A binding site that mixes exposed hydrocarbon with charged side chains poses two problems at once: a binder must cover the greasy surface and find partners for the polar groups it shuts away from water. The target here, a response regulator receiver domain-containing protein from Pseudomonadaceae, presented such a site across helices, loops and a short stretch of strand. Every structure and binding effect described below was a computational prediction, not a measurement.

Target sequence: MNKILLIDDDEDILVELQESMMLLGFVCRCASNAKLALIELDRNPDIALIISDLRMPDQSGLRLLQILNERYTEGHRIPIIITSGHADMDDVITLFRNGAADFLPKPIHYEHLVEQLKRFFPEHQMG

The starting binder was this nanobody: QVQLVESGGGLVQPGRSLRLSCAASGYDISLYAVAWYRQAPGKQRELVASISSGGITLYADSVKGRFTISRDNGKNTVYLQMNSLKPEDTAVYYCNVEGRGYWGQGTQVTVSS

This is the structural model for those sequences.
Amino acid sequence: MNKILLIDDDEDILVELQESMMLLGFVCRCASNAKLALIELDRNPDIALIISDLRMPDQSGLRLLQILNERYTEGHRIPIIITSGHADMDDVITLFRNGAADFLPKPIHYEHLVEQLKRFFPEHQMG
Amino acid sequence: QVQLVESGGGLVQPGRSLRLSCAASGYDISLYAVAWYRQAPGKQRELVASISSGGITLYADSVKGRFTISRDNGKNTVYLQMNSLKPEDTAVYYCNVEGRGYWGQGTQVTVSS
């Protein structure tokens, strides 16, 4: 079973996303900031997808992208989807130039989440 | 070994079209954003178009309405359809897996009467 790392400083959002992921049959790790996210990545080498908020109290999701690009310089880097409730076109351009795989505007609708998960885990049976 | 191979460039007259291809091997680009960049002599490399894993597209203002980026994940390939070409589109065109630094060798596009 593939693990997903969920990163958001809003604990209610983390709980809601984790519940949705569990219903879809995914195991999740959660982090409320970038520092804790890096710890989860070190402890869980089987994390295969990261879904991260753009804004976090210690570092932005953009800065997290940059750290991960430096950390995983060879082979496949774990794909990162960025979520935000407030992002303009310049933000989206910057996210992609820094290696975000895709972008999900908040609020995250269940069907859009399922579409993303099918792309990254095509062999997974949902639910 | 990761390789990106651009093709489809050439010499064309203004107003004509070209279709560039970026074929990847050794790396599954379907999970990542891929972009086309171009570099004209004496100028800095600039973003032309980008496409996300899920198909979100972005274009430089100078090419909006004339160029279309697309992807065929089954072929591990990204395309740039370039219509209504102008002399100012003359450049070497490169594809890149964003954030990974995987670049192709480039393909020359020359638009001249």

Residues are numbered sequentially along each chain, without an antibody numbering scheme. At the start, the binder's CDR1 lay against target residues H76, R77, P79 and F120. CDR2 hydrogen-bonded to target A101 and D102 and covered a hydrophobic patch of M89, V92, I93 and F96. CDR3 met the target's R97 and its loop around R77. Each trial mutated the current lead, initially this design, and was compared with it.

In trial 1, Y32E+S50V+R100F appeared to leave the binder far worse at binding in the model. Binder Y32 had hydrogen-bonded to target H76 and the R77 backbone, S50 had grazed target F96, and R100 had bonded to the target backbone at Y72 and G75. Phenylalanine cannot make those side-chain bonds, and glutamate lacks tyrosine's ring. No reliable pose emerged, so the blame could not be divided.

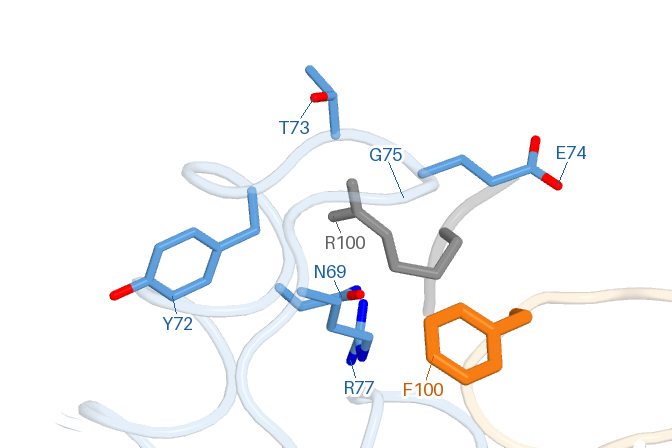
R100F near target Y72, G75 and R77, with the old side chain gray, the new one orange and target residues blue. Each close-up shows one of several predicted models, with close polar atoms joined by dashes; some don't hold up in repeat predictions, and the text doesn't count them.

In trial 2, predicted affinity for Y27L+S52K+E98I fell sharply. Binder Y27 had rested on target H76, S52 had hydrogen-bonded to target D102, and E98 had lain against target F96 and R97. Lysine might seem a natural partner for aspartate, but it is much longer than the serine it replaced. With no dependable pose, any of the three could have been responsible.

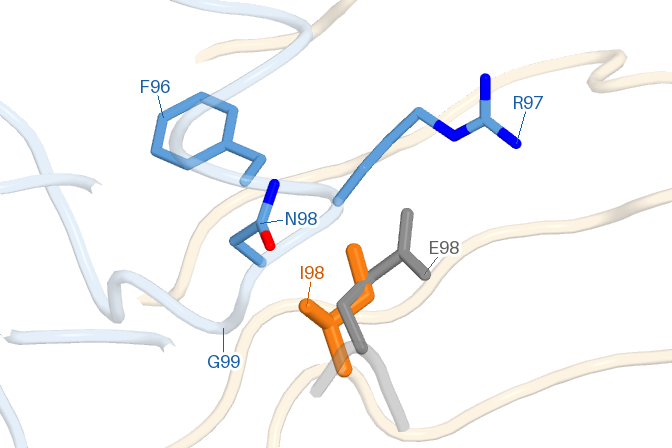
E98I, overlaid on the earlier pose, near target F96 and R97.

For trial 3, V34M, the computed call was that binding stayed about flat. Neither side chain at this CDR1 position kept steady contact with the target, which plausibly explains the indifference. Valine was retained.

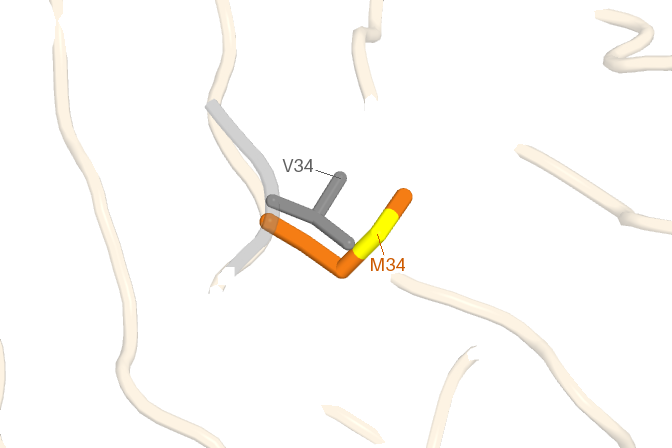
V34M, with no target residue close enough to draw.

Trial 4, D28N+A33G+E98N, was predicted to fall far below the current lead and could not be placed with confidence. Binder D28 had only brushed target H76, whereas A33 and E98 had both leaned on target F96. Losing alanine's methyl group, or glutamate's length and charge beside target R97, could each have mattered.

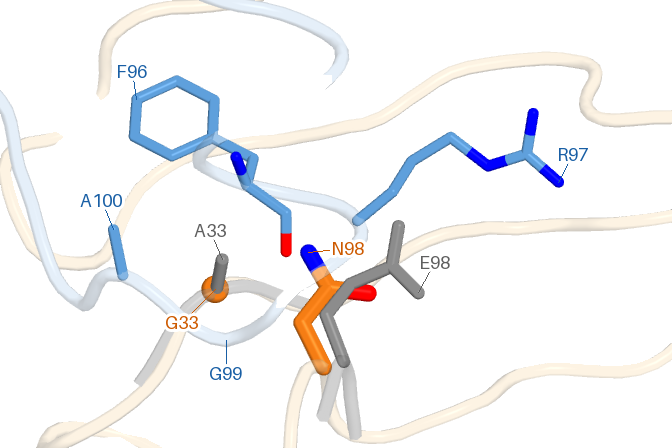
E98N and A33G, overlaid on the earlier pose, near target F96 and R97.

In trial 5, G54W left the modelled binder far worse at binding, without a credible pose. The backbone of this CDR2 glycine had hydrogen-bonded to target D102. Glycine permits close approaches and backbone angles that other residues resist, so tryptophan may have crowded the target or distorted the turn.

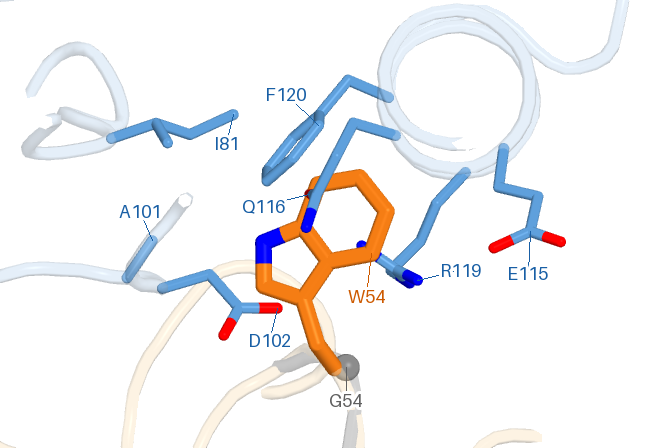
G54W, overlaid on the earlier pose, near target D102, Q116, R119 and F120.

In trial 6, predicted affinity for S53K dropped steeply, and the binding geometry became uncertain. Binder S53 had nestled against target A101, their backbones joined by a hydrogen bond. Lysine has the same backbone atoms, so the likely difficulty was fitting its long, charged side chain where the chains ran so close.

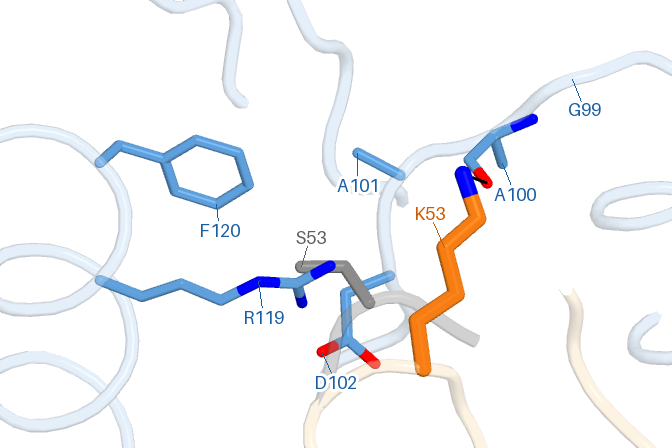
S53K near target A101, D102, R119 and F120.

The computed call for trial 7, G54D, was that binding was far down, again with no trustworthy pose. Aspartate might have been repelled by target D102, the glycine's hydrogen-bond partner. But neutral tryptophan had fared similarly, so a need for glycine's size or flexibility was the simpler inference.

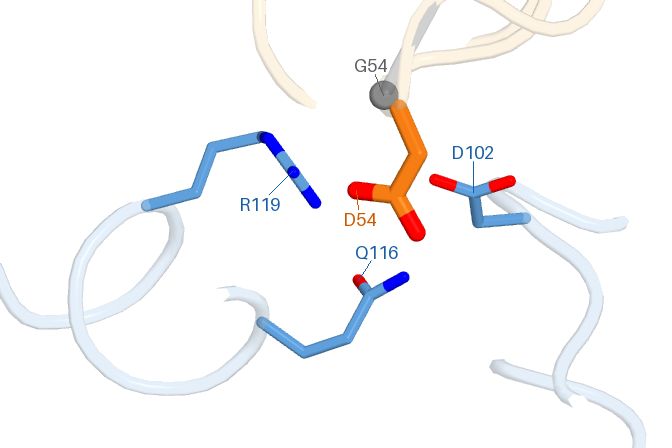
G54D, overlaid on the earlier pose, near target D102, Q116 and R119.

Trial 8, Y32R+S52L+S53D, landed far below the current lead in predicted binding. It replaced the binder's aromatic contact with target P79 by a positive charge near target R77, removed the hydroxyl that bonded to target D102, and put an acid beside target A101. Each was a plausible liability, and no settled pose was available to distinguish them.

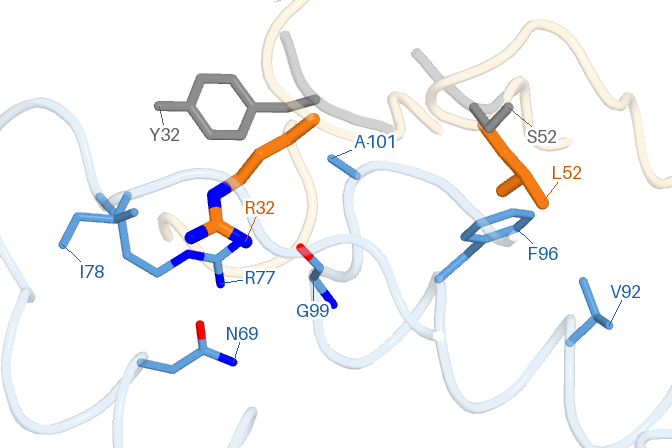
Y32R and S52L, overlaid on the earlier pose, near target R77, F96 and A101.

In trial 9, R100G appeared to make the binder better at binding in the model. The arginine had bonded to the target backbone at Y72 and G75, but it had also sat near the like charge of target R77. Glycine only skimmed target E74 and R77, and its neighbors rearranged. Binder Y32 now packed against target R77, E98 gained a backbone hydrogen bond to it, and Y27 moved from target H76 to G75. Binder Y32 lost its bond to target H76, and A33 its contact with target F96. Relief of repulsion or crowding in this pose may have outweighed the losses. The variant became the current lead.

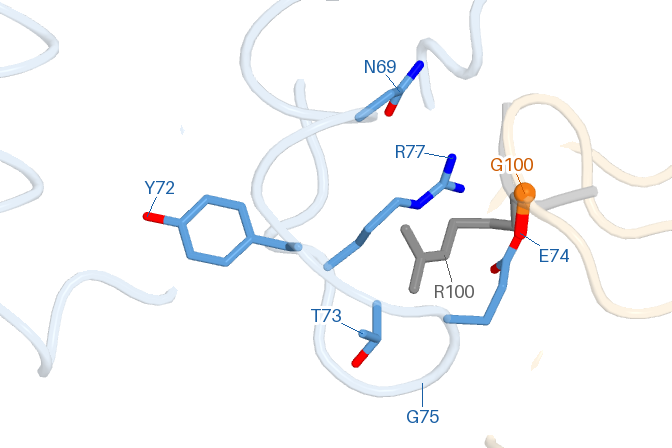
R100G near target Y72, E74, G75 and R77.

In trial 10, predicted affinity for G100K went down. Lysine packed against target R77, where glycine had hardly reached, and binder A33 regained target F96. The added contact may have been outweighed by bringing positive charges together without a compensating salt bridge. Glycine stayed.

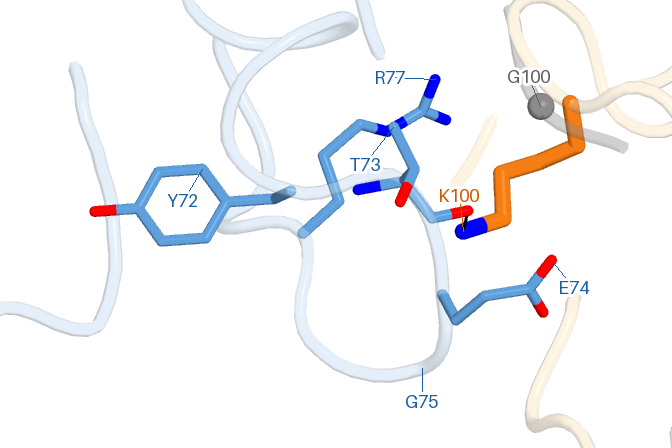
G100K near target E74 and R77.

For trial 11, L58I, the computed call was that binding was up. Both isomers at this CDR2 position touched target I93 and F96, so the contacts did not explain the gain. Isoleucine branches nearer the backbone and may have fitted the hydrophobic patch more snugly. It joined R100G in the current lead.

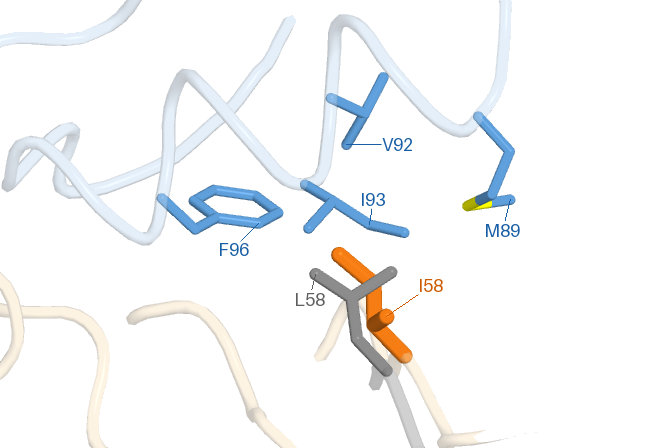
L58I near target M89, V92, I93 and F96.

Trial 12, L31Y+E98F+G100R, was placed far below the current lead by the prediction. Binder L31 had packed on target F120, E98 had lain against target F96 and R97, and G100 had made only glancing contact. All three positions grew bulkier, and an acid beside target R97 disappeared. Crowding was possible, but there was no convincing pose to inspect.

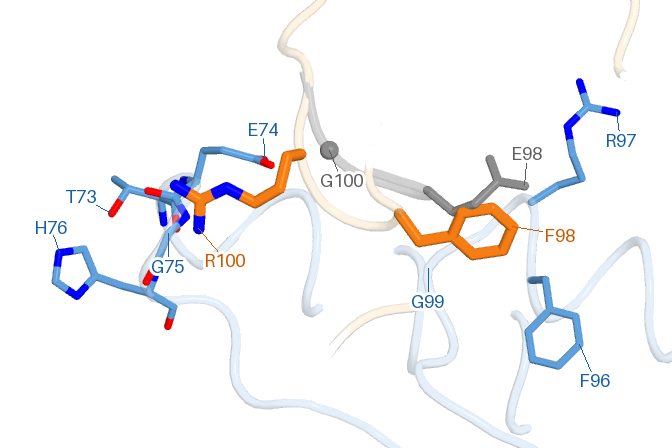
E98F and G100R, overlaid on the earlier pose, near target E74, F96 and R97.

In trial 13, Y27F+I56L+G100R left the modelled binder better at binding. Binder F27 still packed on target E74 but lacked tyrosine's hydrogen bond to it, and position 56 exchanged target F96 for F103. The restored arginine, where glycine had scarcely made contact, formed a salt bridge with target E74, bonded to the N69 backbone and packed on T73, though it remained near R77.

Elsewhere, binder L31, L47 and S53 gained packing on target R77, I93 and A101, respectively, while binder Y32 and E98 lost hydrogen bonds to target R77. The salt bridge may explain why arginine was acceptable in this setting, although no mutation could be credited alone. All three were carried forward with L58I.

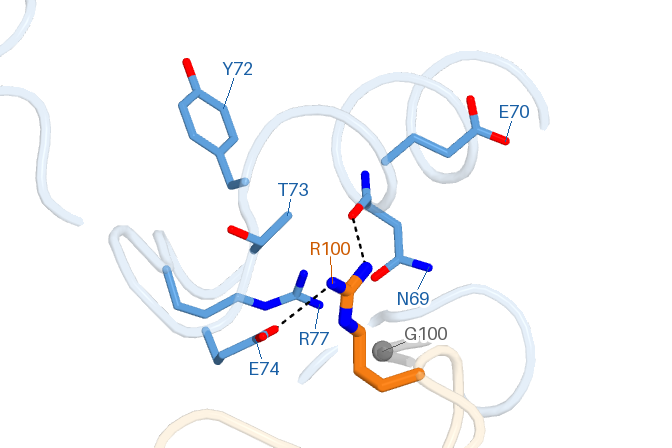
G100R near target N69, T73, E74 and R77.

In trial 14, predicted affinity for S53R plunged, and no pose was well supported. In the current lead, this serine hydrogen-bonded to the target A101 backbone and packed against both A101 and F120. As with lysine, the result suggested too little room for a long, charged side chain.

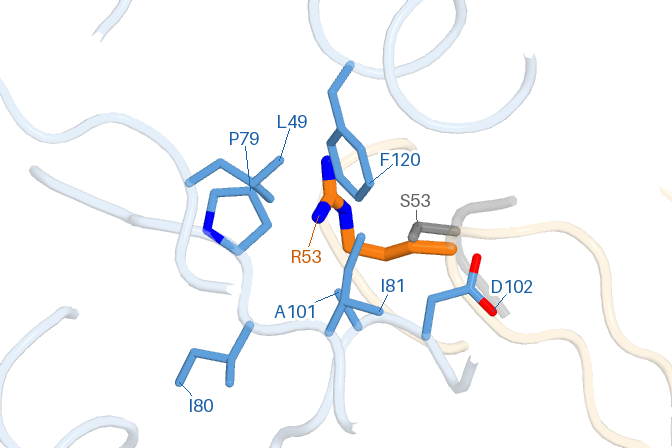
S53R, overlaid on the earlier pose, near target P79, A101, D102 and F120.

The computed call for trial 15, L31Y+A33G+L56S, was that binding was sharply down. Binder L31 had fitted among target R77, P79 and F120, A33 had touched target F96, and L56 had covered target F103. Enlarging the first and trimming the others may have spoiled hydrophobic packing, but the pose was too uncertain to tell.

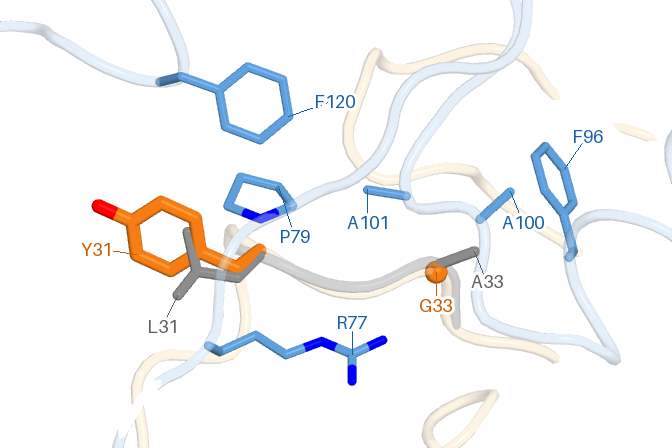
L31Y and A33G, overlaid on the earlier pose, near target R77, P79, F96 and F120.

Trial 16, G99R, came out far below the current lead in predicted binding, with no reliable placement. This CDR3 glycine had used its backbone to hydrogen-bond to target N69 and the R97 backbone. Arginine probably disrupted that close approach, and it also brought a positive charge near target R77 and R97.

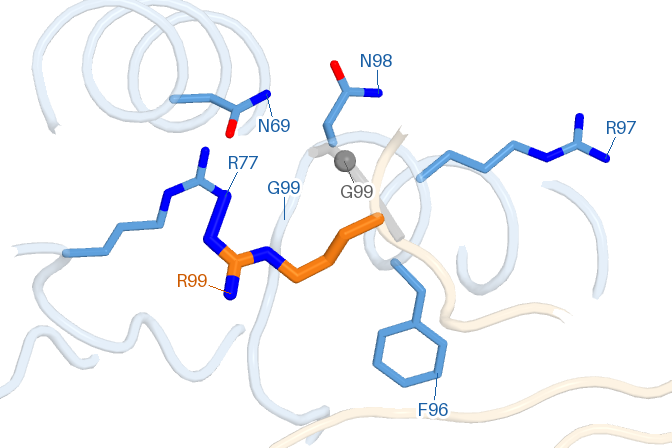
G99R near target N69, R77 and R97.

In trial 17, G55D seemed to leave the modelled binder about as good at binding as before. The glycine had brushed target D102, and aspartate instead brushed target R119 without forming a salt bridge. Unlike its neighbor G54, this CDR2 position apparently had room for a side chain. The mutation was not kept.

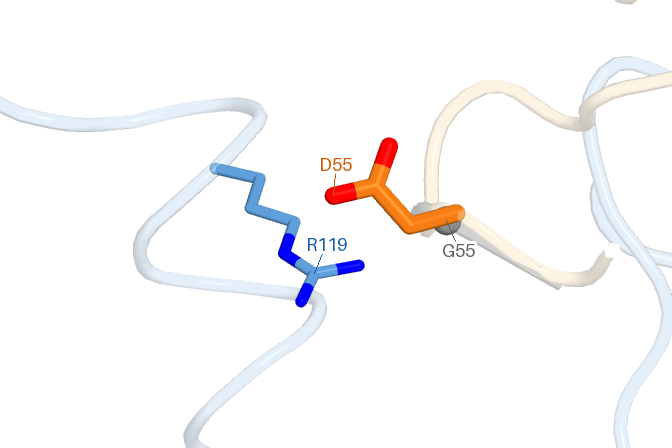
G55D near target R119.

In trial 18, predicted affinity for I58V+R100D+Y102K went far down. The shorter valine kept target M89, I93 and F96 but lost V92. Binder D100 only grazed target R77, giving up arginine's salt bridge to target E74 and its contacts with N69 and T73. Binder Y102 had bonded to and packed on target E74, whereas lysine found no steady partner.

Binder L31 and L47 also lost packing, and new contacts from Y32, A33 and L56 evidently did not compensate. Weaker engagement of both the hydrophobic patch and target E74 was a plausible cause, though the mutations were not separated.

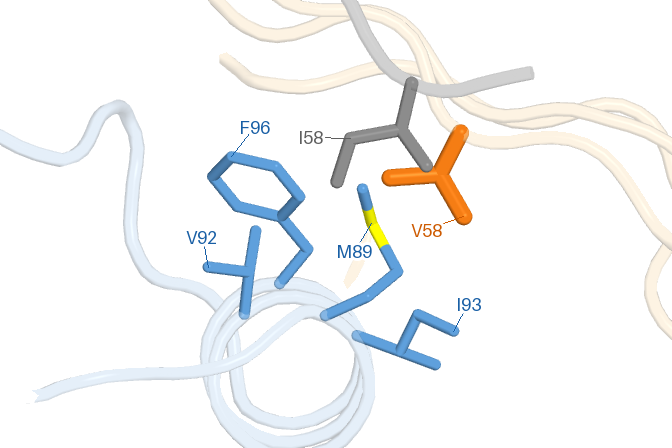
I58V near target M89, V92, I93 and F96.

The best design overall was the one from trial 13. It differed from the start by Y27F+I56L+L58I, with position 100 back at arginine. It was predicted to bind far better than the starting nanobody, and its interface was modelled with confidence.

Final sequence: QVQLVESGGGLVQPGRSLRLSCAASGFDISLYAVAWYRQAPGKQRELVASISSGGLTIYADSVKGRFTISRDNGKNTVYLQMNSLKPEDTAVYYCNVEGRGYWGQGTQVTVSS

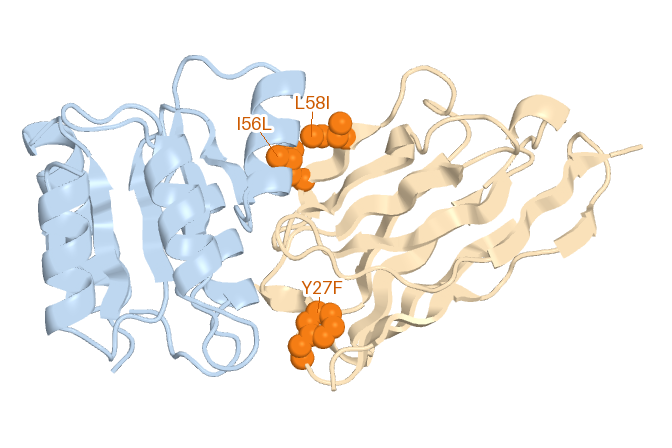
The final complex, with the target pale blue, the binder pale orange and side chains that differ from the start as orange spheres.

The predictions favored a binder that covered the target's M89, V92, I93, F96 and F103 with aliphatic side chains. Isoleucine at binder position 58 had the clearest support, alongside L56, L47 and A33. Binder L31 and Y32 packed around target R77, and binder E98 and Y37 met target R97. Replacements at 31, 32, 33 and 98 fared badly, but only ever in combination with other mutations.

Where the binder met target A101 and D102, the predictions favored small residues: serines at 52 and 53 and glycine at 54. They likewise favored binder G99 against target N69 and R97. Around target E74, the best arrangement used the binder's aromatic F27 and Y102 and a salt bridge from R100, an arginine whose value seemed to depend on its surroundings. The changes to avoid were long basic side chains at binder position 53, bulk or charge in place of G54 or G99, and probably a positive charge beside target R77 with no acidic partner.